Side chains at the interface between a nanobody and a sulfurtransferase

A glutamate stands out on one strand of the target, a charged side chain beside a nonpolar patch of isoleucine, valine, proline and alanine. The target is a rhodanese-related sulfurtransferase from Gammaproteobacteria, and the binder is a nanobody. Every structure here is predicted, and every outcome is computed from those structures rather than measured.

Target sequence: MIRELLVTEFDLSRDATIWDVRDAKSYAEGHLKGAVNRPIDGLSAEVLAAVPSGEPVYVLCGGGTKAPRAAALLDGFDAGREVVVLTGGTRKAKAEGLPIETGA

Starting nanobody: QVQLQESGGGLVQPGGSLRLSCAASGGTDNSLFLSWVRQAPGEGREWVSSIWISFDIPFYADSVKGRFTIARDNVKNTLYLLMDSLKSDDTAVYYCAKLGGSGRGESVDHWGQGTQVTVSS

Numbering runs sequentially along each chain and follows no antibody scheme. The glutamate is the target's Glu4, which lies in the strands along with Met1, Ile2, Val85 and Thr87. A neighbouring helical surface presents Thr65, Pro68, Arg69, Ala71, Ala72 and Asp75.

The starting nanobody meets this site mostly through CDR2, its second binding loop. Trp52 lies against the target's Ile2, Pro68, Ala71 and Val85 and, like Ser54, hydrogen-bonds to Glu4. The binder's Phe55, Ile57 and Phe59 line the helix. Leu32 in CDR1 covers the target's Ile2 and Glu4, and Gly101 in CDR3 forms a backbone-to-backbone hydrogen bond with Ile2. Each mutant is made from, and compared with, the best design so far, called the incumbent.

The first mutant, p.Gly101Asp, scores far below the starting design. Glycine brings the CDR3 backbone up to the target's Ile2, whereas with aspartate the nanobody cannot be placed reliably at all. A side chain may crowd this close approach, or its charge may be unwelcome there. Glycine stays.

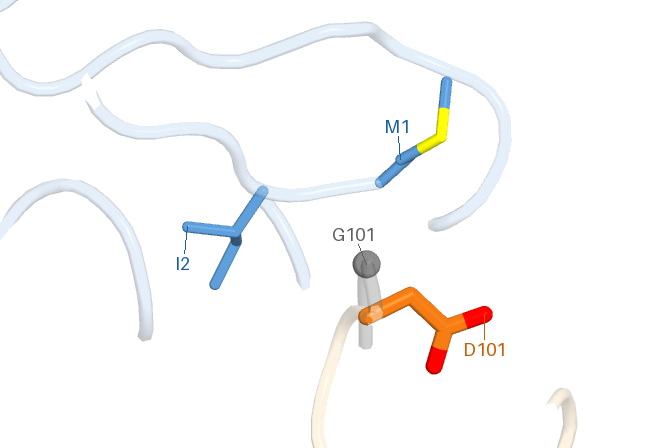
The edit p.Gly101Asp beside target Met1 and Ile2, with the old side chain in gray, the new one in orange and target residues in blue. Dashes in these pictures mark polar contacts in a single prediction; the text counts only contacts that most of the models share.

With p.Gly103Met, the design scores far above the incumbent. This CDR3 glycine only grazes the target's Asp75, while methionine settles against Ala72 on the helix. A long, flexible, nonpolar side chain is well suited to covering an alanine's methyl group, which may account for the gain. The edit is carried forward.

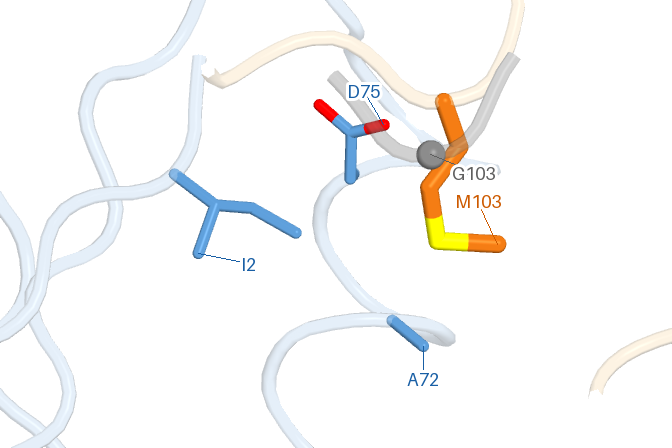
The edit p.Gly103Met with target Ile2, Ala72 and Asp75.

In CDR2, p.Ser54Trp is predicted to weaken binding. Serine offers a hydrogen bond to the target's Glu4, and tryptophan merely rests against that residue. So large a ring may fit awkwardly beside the carboxylate, although this mutant alone cannot separate the added bulk from the lost bond. The incumbent stands.

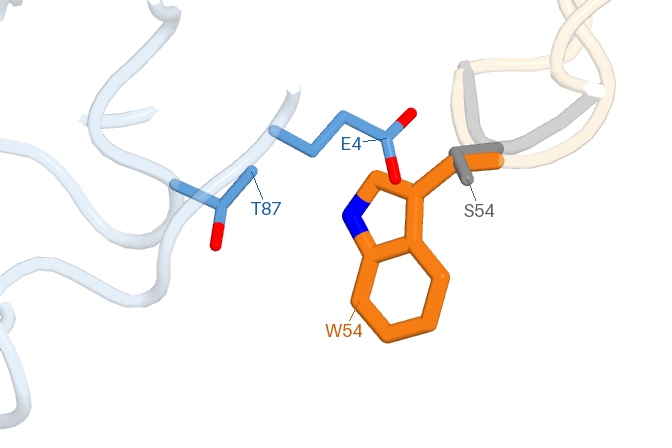
The edit p.Ser54Trp with target Glu4 and Thr87.

The CDR2 pair p.Phe55Tyr + p.Phe59Met scores below the incumbent. Phe55 contacts the target's Pro68 and Val85, and tyrosine keeps only Pro68. Phe59 sits on the target's Ala72, which methionine hardly reaches. Nonpolar contact thins at both positions, so either edit could be responsible, and neither is kept.

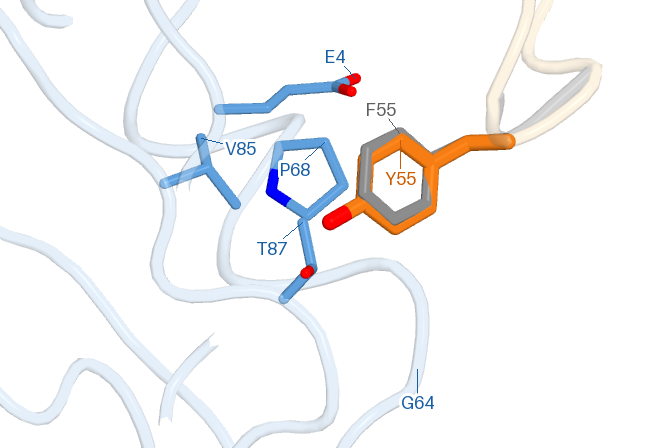
The edit p.Phe55Tyr with target Glu4, Gly64, Pro68, Val85 and Thr87.

Combining p.Phe55Met + p.Ile57Ala is predicted to destabilize the complex severely. Met55 holds on to the target's Pro68 and Val85 and adds Thr87, but Ala57 scarcely reaches Thr65 and Pro68, which isoleucine covers. The binder's Phe59 picks up Pro68 and Arg69 without rescuing the design. Shortening residue 57 looks the likelier cause, though the edits are not separated. Both are dropped.

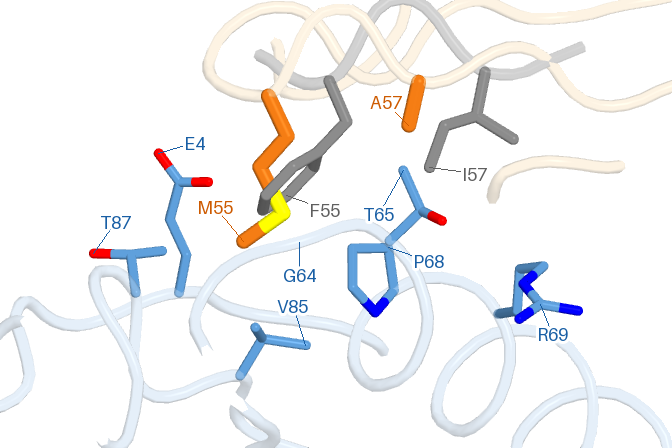
The edits p.Phe55Met + p.Ile57Ala with target residues including Thr65, Pro68, Arg69, Val85 and Thr87.

The mutant p.Ile57Leu + p.Asp109Leu is predicted to strengthen binding. Leu57 retains the target's Thr65 and Pro68 and also lies against Arg69. Leucine branches farther from the backbone than isoleucine, which may fit this stretch of helix better. Residue 109, in CDR3, has no lasting contact with the target before or after, but an indirect effect is possible, so the credit belongs to the pair. Both edits enter the incumbent.

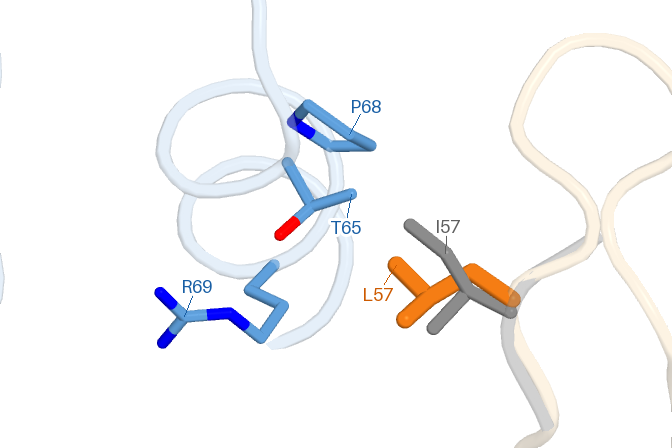
The edit p.Ile57Leu with target Thr65, Pro68 and Arg69.

Next, p.Ser54Phe scores about level with the incumbent. The hydrogen bond to the target's Glu4 gives way to ring contact with Glu4 and Thr87. The new packing may repay the lost bond, and the tolerance of phenylalanine suggests that tryptophan's trouble lies in its greater size or its shape. With nothing gained, serine remains.

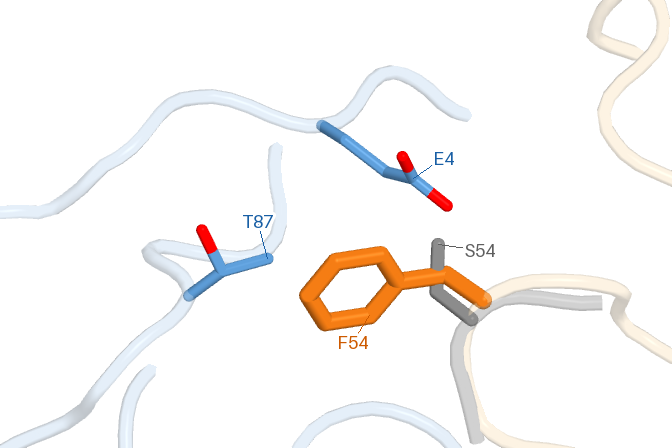
The edit p.Ser54Phe with target Glu4 and Thr87.

Together, p.Trp52Ile + p.Gly101Ile score far below the incumbent and are discarded. Trp52 normally spans the target's strands and helix while Gly101 pairs with the backbone of Ile2. With both replaced, no dependable arrangement of the complex emerges. Losing the broad ring or crowding the backbone pairing could each explain this.

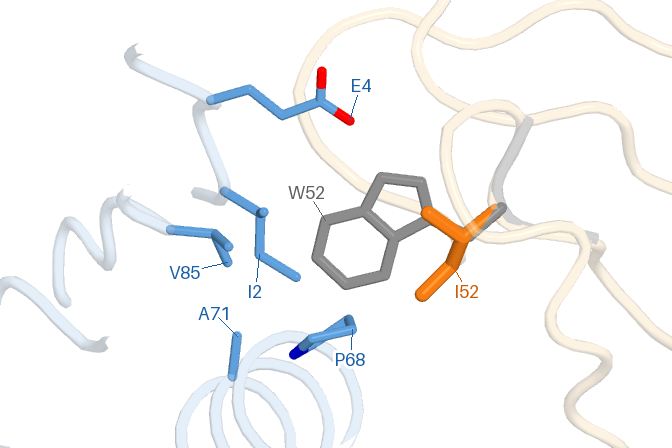
The edit p.Trp52Ile laid onto the earlier design's pose, with target Ile2, Glu4, Pro68, Ala71 and Val85.

For p.Leu57Glu + p.Gly101Ile, the prediction is much weaker binding. The incumbent has Leu57 on the target's Thr65, Pro68 and Arg69 and Gly101 bonded to Ile2, but the mutant's position is too uncertain to read contacts from. Glutamate might seem a natural partner for Arg69, yet it also replaces a nonpolar surface with a charge. Since losing Gly101 could be enough by itself, the glutamate cannot be judged separately. Neither edit is kept.

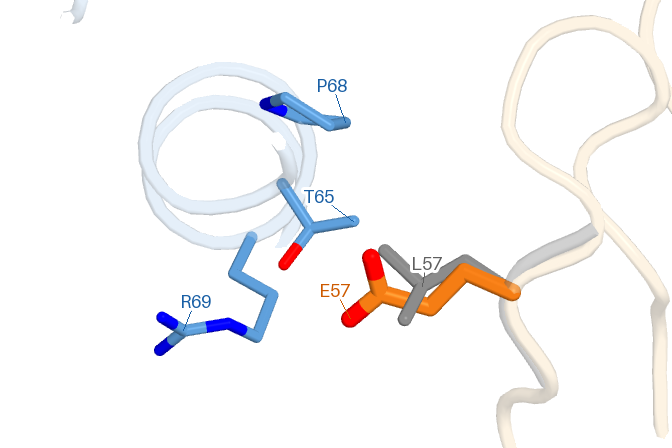
The edit p.Leu57Glu laid onto the earlier design's pose, with target Thr65, Pro68 and Arg69.

The edit p.Ser54Arg leaves predicted binding essentially unchanged. In place of serine's hydrogen bond, arginine forms a salt bridge with the target's Glu4 and lies along Glu4 and Thr87. The cost of ordering a flexible side chain and stripping water from the charges may cancel what the bridge offers. The incumbent keeps Ser54.

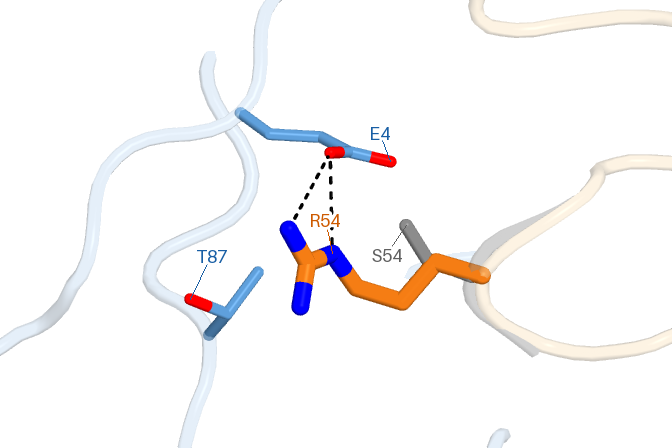
The edit p.Ser54Arg with target Glu4 and Thr87.

On its own, p.Trp52Met is predicted to destabilize the complex. Methionine touches the target's Glu4 and Pro68 but gives up Ile2, Ala71, Val85 and the hydrogen bond to Glu4. The binder's Leu32 also loses its contact with Ile2. A thin chain apparently cannot fill the space that the indole ring occupies between strands and helix, and tryptophan is retained.

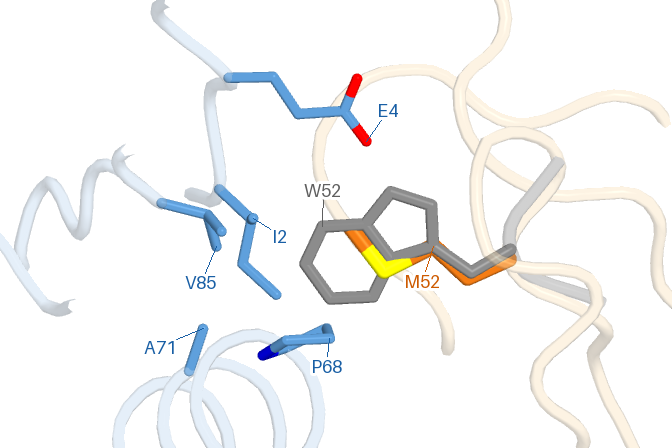
The edit p.Trp52Met with target Ile2, Glu4, Pro68, Ala71 and Val85.

At the same position, p.Trp52Leu scores far below the incumbent. Tryptophan's contacts dwindle to a light brush against the target's Glu4 and Pro68, and a new contact between binder Phe55 and target Thr87 does not compensate. Hydrophobicity alone seems insufficient, since leucine lacks the indole's reach, flat face and hydrogen-bond donor. The edit is set aside.

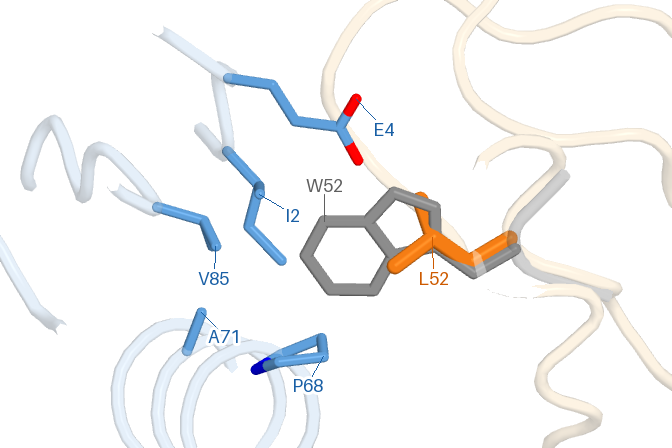
The edit p.Trp52Leu with target Ile2, Glu4, Pro68, Ala71 and Val85.

In CDR3, p.Gly105Leu is predicted to stabilize the complex. Neither glycine nor leucine makes a persistent contact with the target, but their neighbours change partners. The binder's Arg104 gains a salt bridge to the target's Asp75 and rests on Ala79 in a loop, while Met103 leaves Ala72. Replacing a flexible glycine may favor a different CDR3 shape, although leucine's own contacts offer no explanation. This mutant becomes the incumbent.

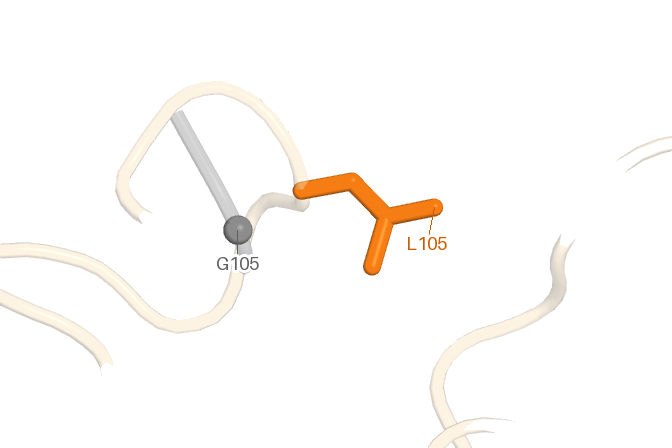
The edit p.Gly105Leu, with no target residue near enough to be drawn.

The mutant p.Trp52Asp is predicted to weaken binding greatly. Where tryptophan covers the nonpolar patch and donates a hydrogen bond to the target's Glu4, aspartate yields no trustworthy placement of the nanobody. It probably leaves the patch bare and sets one negative charge beside another. Trp52 stays.

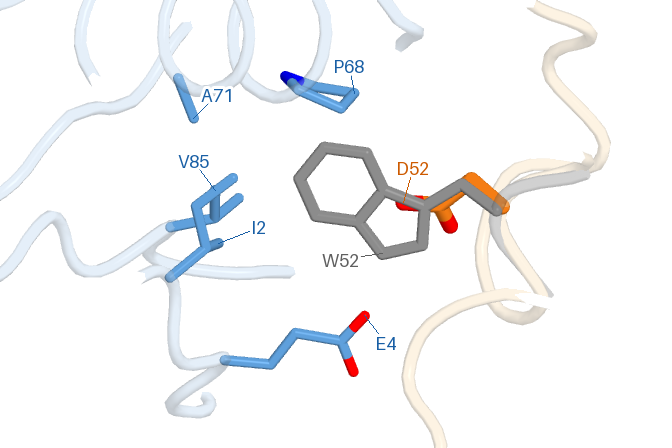
The edit p.Trp52Asp laid onto the earlier design's pose, with target Ile2, Glu4, Pro68, Ala71 and Val85.

Tried alone, p.Phe55Tyr scores on a par with the incumbent and is not adopted. Either ring lies on the target's Pro68 and Val85, so the added hydroxyl appears to matter little. This points toward p.Phe59Met as the costly half of the earlier pair, with the caution that the surrounding design has since changed.

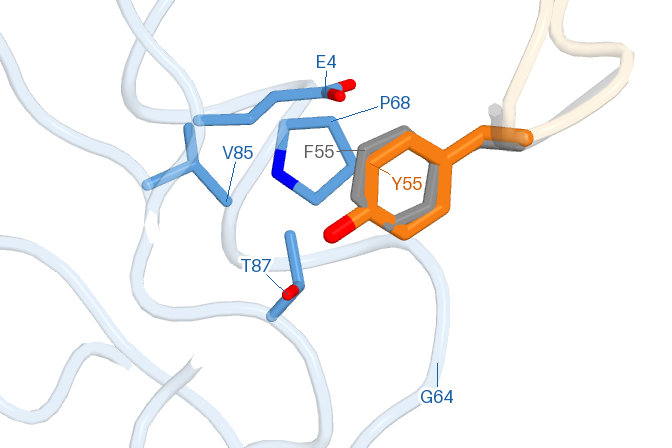
The edit p.Phe55Tyr with target Glu4, Gly64, Pro68, Val85 and Thr87.

With p.Ser107Ala, the predicted stability of the complex is about the same. This CDR3 serine only skims the target's Met1, and alanine has no consistent partner. Elsewhere, the binder's Ser102 gains a hydrogen bond to the target's Asp75, while Arg104 trades its salt bridge with Asp75 for a hydrogen bond to the backbone of target Gly76. The loop seems to have alternative polar arrangements of similar worth. The incumbent is unchanged.

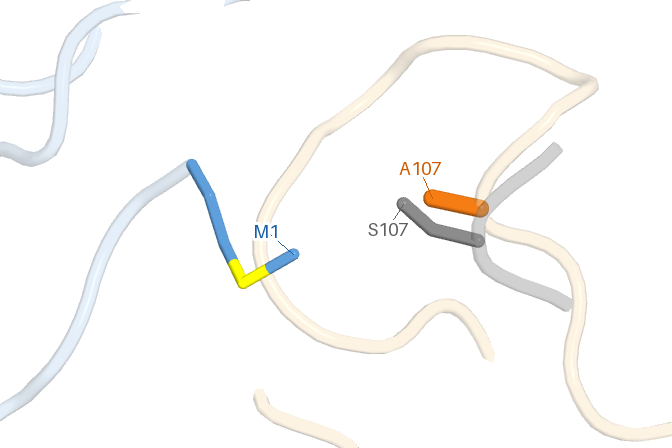
The edit p.Ser107Ala with target Met1.

The pair p.Ser54Asp + p.Leu57Gly scores far below the incumbent. Ser54 bonds to the target's Glu4 and Leu57 covers Thr65, Pro68 and Arg69, whereas the mutant finds no well-defined position on the target. Aspartate could repel Glu4, and glycine both removes the side chain facing the helix and loosens the backbone. Their shares are unknown, and both are rejected.

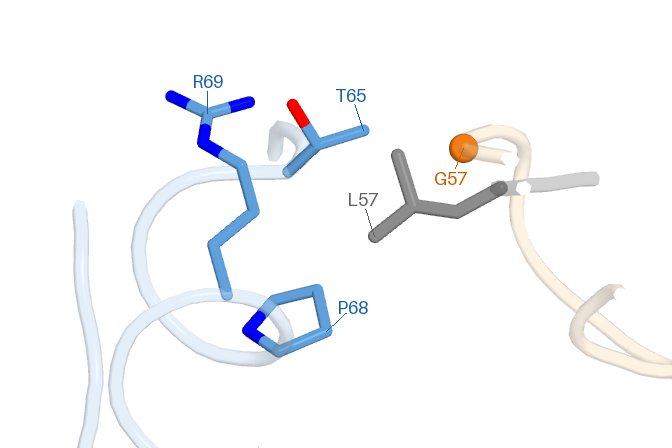
The edit p.Leu57Gly laid onto the earlier design's pose, with target Thr65, Pro68 and Arg69.

The edit p.Phe59His is predicted to weaken binding. Phenylalanine presses against the target's Ala72, while histidine makes only glancing contact. A smaller, more polar ring probably covers the methyl group less well, and methionine shows the same retreat at this position. Phe59 is kept.

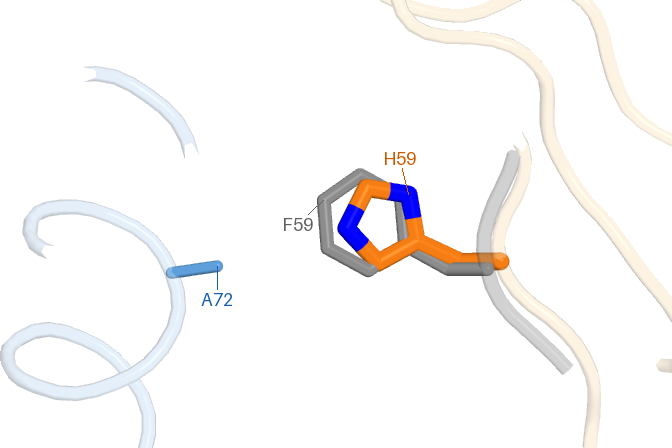
The edit p.Phe59His with target Ala72.

The best design overall carries p.Ile57Leu + p.Gly103Met + p.Gly105Leu + p.Asp109Leu. It scores far above the starting nanobody, and its interface is predicted with confidence.

Final nanobody: QVQLQESGGGLVQPGGSLRLSCAASGGTDNSLFLSWVRQAPGEGREWVSSIWISFDLPFYADSVKGRFTIARDNVKNTLYLLMDSLKSDDTAVYYCAKLGGSMRLESVLHWGQGTQVTVSS

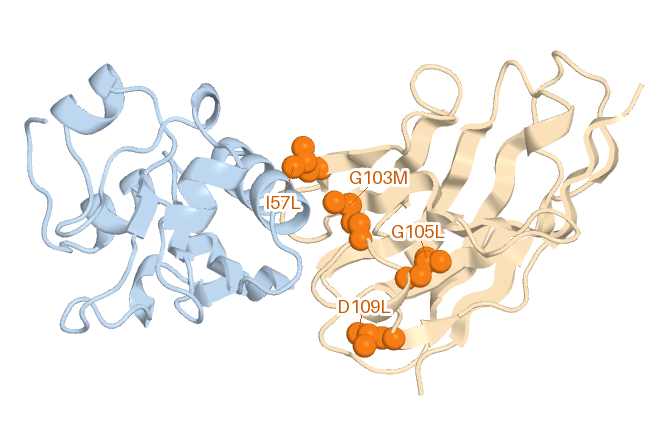
The whole final complex, with the target in pale blue, the binder in pale orange and the side chains that differ from the start as orange spheres.

Against this target, the predictions favor a binder built around Trp52 and Gly101. Tryptophan covers the target's Ile2, Pro68, Ala71 and Val85 while bonding to Glu4, and methionine, leucine and aspartate all fall short of it. Glycine pairs with the backbone of Ile2, and every mutant that replaces it fares far worse, though only aspartate is tested alone. The binder's Leu32 also contacts this strand but is never varied.

Along the helix, the predictions favor substantial, largely nonpolar side chains: phenylalanine or tyrosine at binder position 55 over Pro68 and nearby Val85, leucine at 57 over Thr65, Pro68 and Arg69, and phenylalanine at 59 over Ala72. The evidence for leucine at 57, as at 109, comes only from paired edits. Position 54 is more forgiving and accepts serine, phenylalanine or arginine about equally. In CDR3, methionine at 103 and leucine at 105 are preferred to glycine, perhaps through loop shape, since neither holds a steady target contact in the final complex. The salt bridge from binder Arg104 to target Asp75 appears replaceable.

The changes to avoid, by these predictions, are a smaller or acidic residue at 52, a side chain at 101, tryptophan at 54 and histidine at 59. With less certainty, the same goes for a tiny or acidic residue at 57, methionine at 59, and an aspartate at 54 facing the target's Glu4.